Engineer: A tryptophan stands among the prolines of a long loop in our target, UPF0102 protein C2142_12835, and an 88-residue minibinder is modelled against that loop.

The target is: MRAGGEEPGRGKAGTGRGTNNALGRYGERVAARRLAEAGLRILDRNWRCVEGELDIVALDGDTLAVCEVKTRSERGFQQPSEAIDRAKAARLQRLAERWMAERWPGHFARLAGPGYQPAPADPQWPPVPPGGVRIDLVAVINRVRGAASVDHLRGVV

The starting binder is: PRRFMALVQERAKRAYKAVLVGAVKMQPDPRAILARVEASSTEEGFDITLALLPEAGATLARFFIRTLSPEQKEEFLRETVRDAYAAA

Computed backbone of the complex, before any changes:
Amino acid sequence: MRAGGEEPGRGKAGTGRGTNNALGRYGERVAARRLAEAGLRILDRNWRCVEGELDIVALDGDTLAVCEVKTRSERGFQQPSEAIDRAKAARLQRLAERWMAERWPGHFARLAGPGYQPAPADPQWPPVPPGGVRIDLVAVINRVRGAASVDHLRGVV
Amino acid sequence: PRRFMALVQERAKRAYKAVLVGAVKMQPDPRAILARVEASSTEEGFDITLALLPEAGATLARFFIRTLSPEQKEEFLRETVRDAYAAA
């Protein structure tokens, strides 16, 4: 089926890279759908920059939620010890700041409506959402049959 | 920290004022809306103007307005009405 074109590099040698990509992409789609169904407004998915990537960025009312998606295919579960460690949390915070600088102005303008004209004094820095920025974990458990299990853990950092 | 928070609030005030002014000026009859706002309580005036925004924008603006003292709310709405009349 997948003859030719296969990438032989580190990702394939890493054994979990290829499988992780497929399962991860599925889990992310499920997470995004479930977050939207819960009322969050998805702003970006799979946003990348030179320093890394953010899985899902969404508005949860007045709060910008940076959602890390973790997907498991069996007895995956919500282990606090498998949550976002200190180093990852710091990286996500830096990435969120970069996202805010690069992407948030356009999103704010769109959410403000067609009449919005940025004040000349502050054209680059629309206000942060009133609830600030929060880092969340979305734990997805993929099942052989039936719908995936999704737990949205707010403010894990 | 107090100086930083004051700058953040002032910047936010300018942005949300521009948002509300823009919403009013895009209406078919901005002056009629402004007359209604002037005839209303401060809270009713915000309800009238916030209703002109897309849902997510109105949510953000409403939460910002909630951070203001009663006196600050009155001043903010008054400034918004003044600027919207000027833009109309």

Analyst: Every structure here, and every gain, loss or tie, is a computed estimate rather than a measurement. Each trial is compared with the parent sequence, the best design up to that point.

Engineer: What does F63L, in the binder's fourth helix, do?

Analyst: It ranks lower. Phenylalanine rests against target D62 and P130, whereas leucine reaches only D62. The lost proline contact may contribute, and F63 stays.

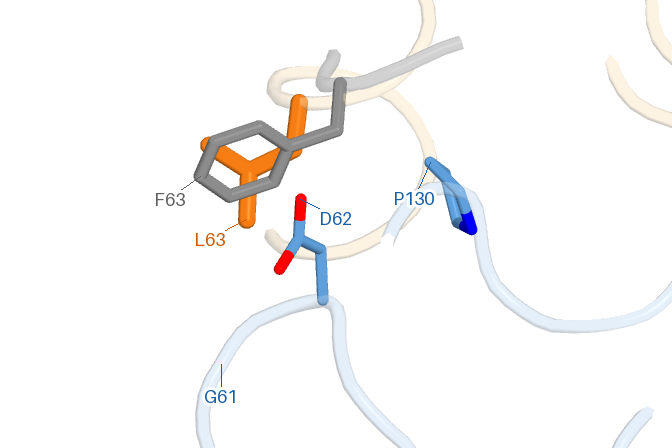
F63L beside target G61, D62 and P130, with the old side chain gray, the new one orange and target residues blue. Here and below, any dashes link polar atoms that lie close in one sampled model; the text goes by what most predictions agree on, which may be fewer bonds.

Engineer: And F63W together with P54A, in a binder loop?

Analyst: The calculation strongly disfavors the pair. In the parent sequence, P54 meets target A112 and G113, but the variant cannot be placed reliably, so its contacts are unknown. This trial cannot separate the two substitutions.

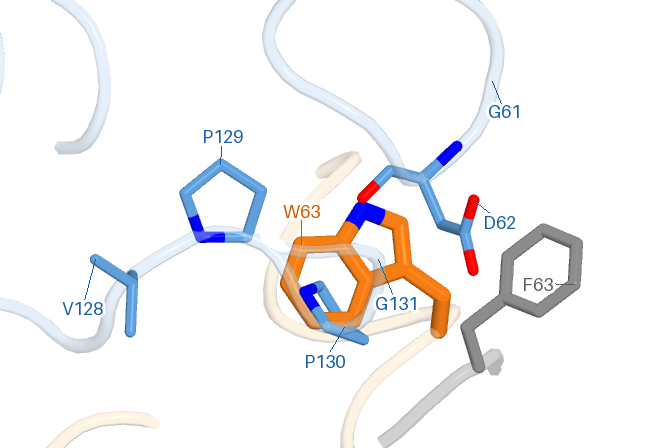
F63W laid onto the parent's pose, near target D62 and P130.

Engineer: How about M26Q in the first helix with G57W in the fourth?

Analyst: That ranks far lower, with no dependable binding arrangement. Binder M26 originally covers target P114 and G115, and G57 grazes target L111. Tryptophan may not fit where glycine sits, or polar glutamine may suit the proline surface poorly.

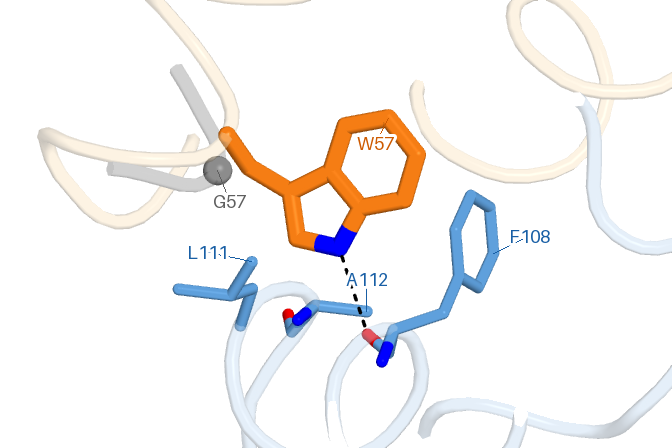
G57W with target F108, L111 and A112.

Engineer: What happens with R14M and G22R, both in the first helix?

Analyst: The modelled interaction gets much weaker, and the binder's position becomes uncertain. Methionine cannot keep R14's salt bridge to target D122, while arginine adds bulk where G22 skims target G115 and Y116. Either could be responsible.

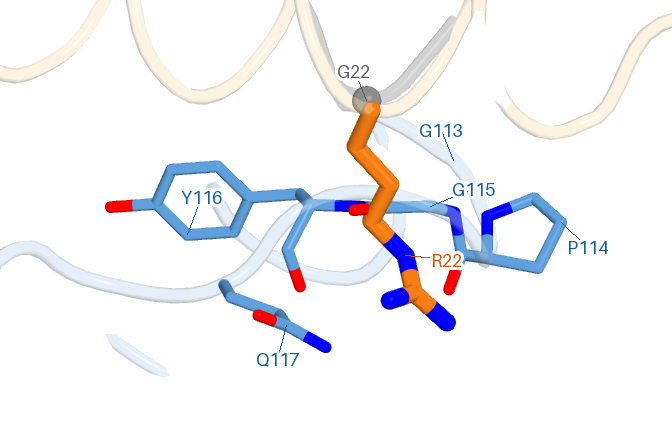
G22R laid onto the parent's pose, near target G115 and Y116.

Engineer: And R11A in the first helix with T49L in the third?

Analyst: The pair ranks higher, and both enter the parent sequence. Binder R11 lies against target W125, the loop tryptophan. Alanine meets target Q124 instead, and binder A18 picks up W125, so perhaps the shorter side chain lets the helix settle against the loop. Position 49 has no lasting target contact either way, but neither substitution can be credited alone.

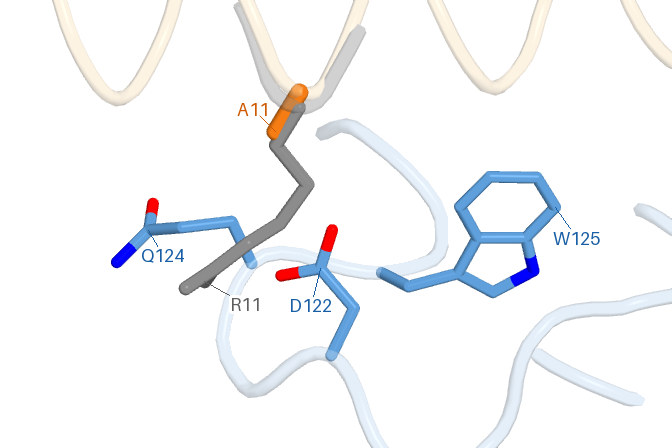
R11A with target D122, Q124 and W125.

Engineer: What about P54Q in the binder loop?

Analyst: It is heavily disfavored by the calculation. Proline sits against target A112 and G113, while the glutamine variant has no trustworthy placement. A longer, polar side chain may be hard to accommodate there.

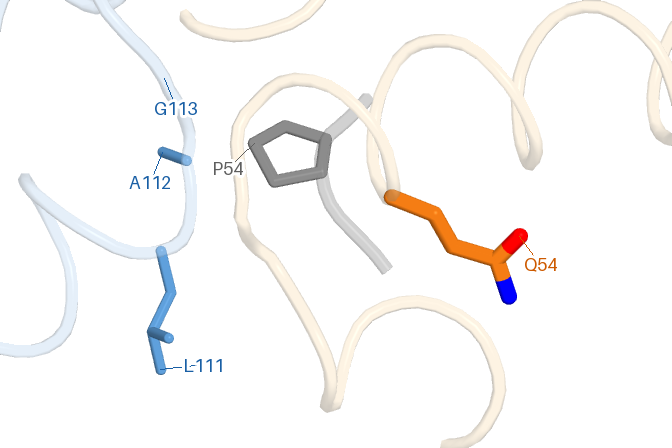
P54Q laid onto the parent's pose, beside target L111, A112 and G113.

Engineer: How does V8D, in the binder's N-terminal loop, fare?

Analyst: The modelled interaction gets stronger, so D8 is carried forward. Both residues only brush target Q124. Elsewhere, binder R2 gains contact with target V157, and R3 touches and hydrogen-bonds to target T63, while binder A11 and T59 lose target Q124 and G61. The benefit may be indirect, through how this loop lies.

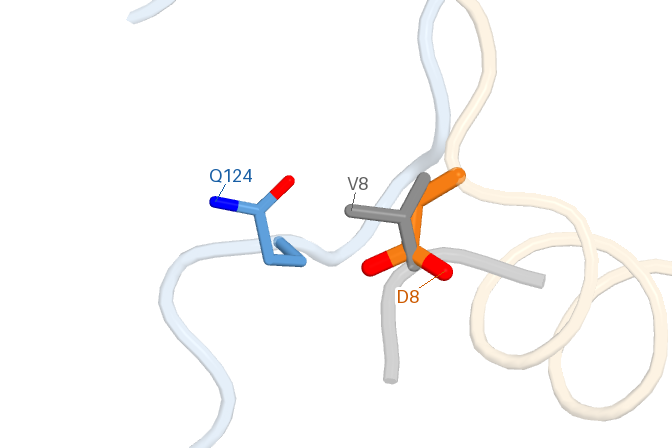
V8D beside target Q124.

Engineer: And R2K, near the start of that loop?

Analyst: The ranking hardly moves, and R2 stays. Both residues contact target V157 and make a backbone hydrogen bond to target G155, which needs no particular side chain.

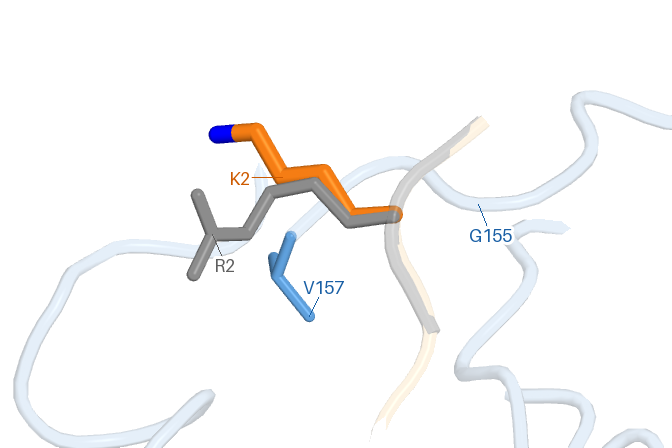
R2K with target G155 and V157.

Engineer: What does P54A do alone?

Analyst: It ranks about level and is not kept. Alanine gives up proline's contacts with target A112 and G113, and binder A56 and G57 lose target L111, while binder A15 gains target F108. This points toward F63W as the trouble in the earlier pair, although the parent sequence has since changed.

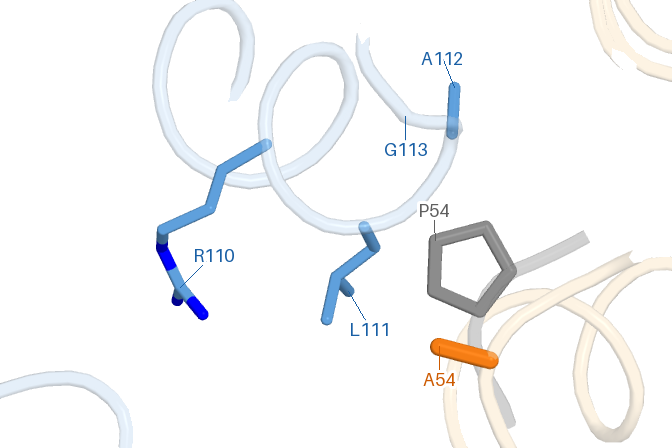
P54A with target L111, A112 and G113.

Engineer: What about F63G in the fourth helix?

Analyst: The calculation favors it, and it joins the parent sequence. The ring's contacts with target G61, D62 and P130 shrink to a light touch on the latter two. Binder T59 now meets target G61, L60 shifts from target L59 to D62, and A11 regains target Q124. Removing the side chain may let its neighbors reseat. Since leucine ranks lower than phenylalanine, neither size nor the P130 contact alone explains this position.

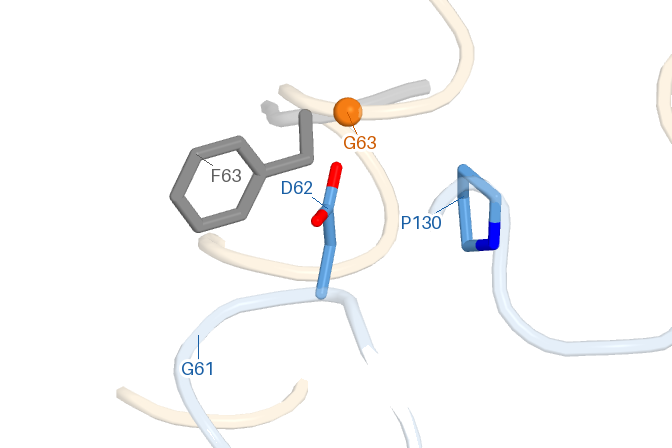
F63G with target G61, D62 and P130.

Engineer: And M5F in the N-terminal loop?

Analyst: The modelled interaction is essentially unchanged, so M5 remains. Both side chains lie against target E97, M100, V128 and V133, suggesting that this largely nonpolar patch accepts either hydrophobic shape.

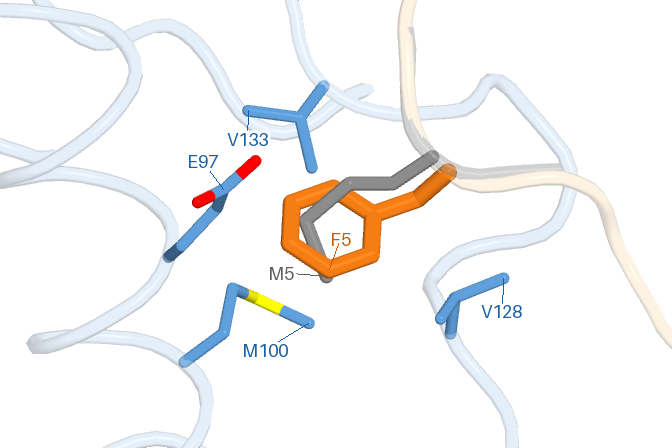
M5F with target E97, M100, V128 and V133.

Engineer: How do A15V and K25L do in the first helix?

Analyst: They roughly tie with the parent sequence, which stands. Valine keeps alanine's contacts with target W125 and P127 and adds F108 and Y116. Leucine loses lysine's glancing contact with target Q117. The extra packing brings this pair no net gain.

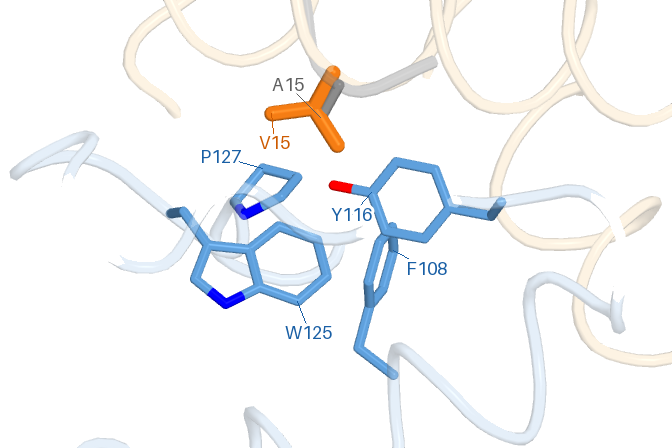
A15V with target F108, Y116, W125 and P127.

Engineer: What about T59S in the fourth helix?

Analyst: The calculation has no real preference, so T59 stays. Both residues meet target G61, suggesting that threonine's methyl group is dispensable.

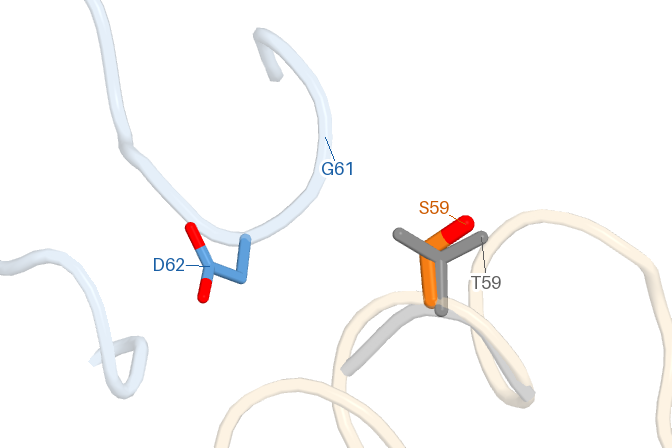
T59S beside target G61 and D62.

Engineer: And L7R in the N-terminal loop?

Analyst: It ranks about the same and is left out. Leucine's nonpolar contacts with target V128 and P130 give way to a hydrogen bond from arginine to the P130 backbone, apparently an even trade.

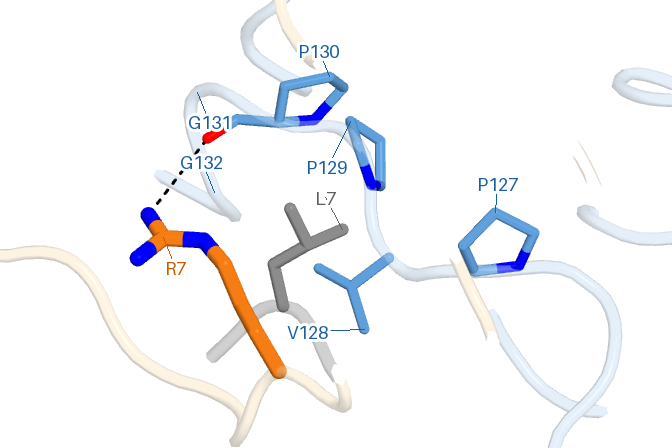
L7R beside the target loop around V128 and P130.

Engineer: What does P1Q do at the binder's tip?

Analyst: It makes little difference to the ranking, and P1 is retained. Proline touches target G155, whereas glutamine reaches target R134 and R154. The tip may have several comparable resting places.

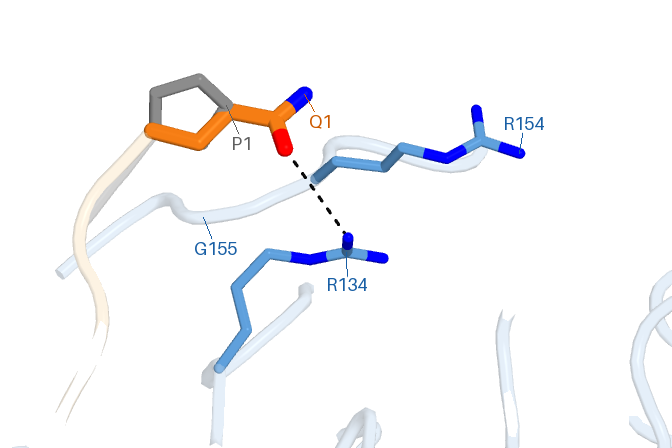
P1Q with target R134, R154 and G155.

Engineer: And R2M next door?

Analyst: The modelled interaction holds steady, and R2 stays. Methionine meets target V157 just as arginine does. Together with R2K, this suggests that the positive charge is unnecessary here.

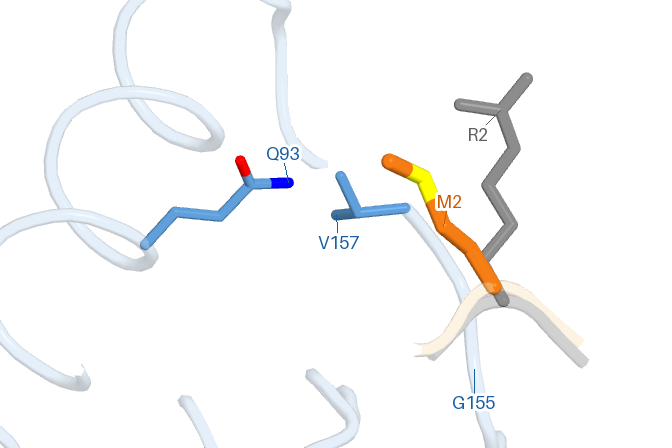
R2M with target Q93, G155 and V157.

Engineer: Which design comes out best overall?

Analyst: The one carrying V8D, R11A, T49L and F63G ranks far higher than the start, and its interface is confidently predicted.

Its sequence is: PRRFMALDQEAAKRAYKAVLVGAVKMQPDPRAILARVEASSTEEGFDILLALLPEAGATLARGFIRTLSPEQKEEFLRETVRDAYAAA

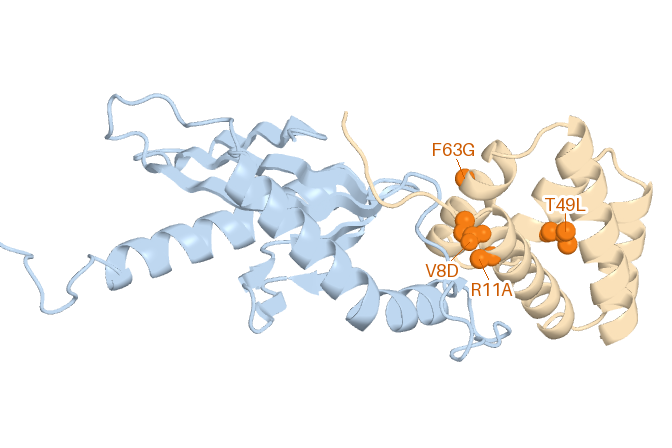
The final complex, with the target pale blue, the binder pale orange and side chains that differ from the start as orange spheres.

Engineer: So what does this target want from a binder?

Analyst: The predictions favor a mostly nonpolar first helix, with binder A15, Y16, A18 and V19 against target F108, Y116, W125 and P127. Binder R14 pairs with target D122 and M26 covers target P114, though neither is tested alone. The fourth helix adds L60 against target W104 and a backbone hydrogen bond from G57 to target L111.

The N-terminal loop extends the interface, with hydrophobic F4 and M5 around target V133 and R3 hydrogen-bonded to target T63. Binder positions 1, 2, 5, 7 and 59 tolerate the alternatives tried.

The calculation prefers aspartate at binder position 8, glycine at 63, and alanine at 11 paired with leucine at 49. It argues against glutamine at 54 and leucine, or probably tryptophan, at 63. Bulky replacements for G22 and G57 also look best avoided, although that evidence comes only from paired substitutions.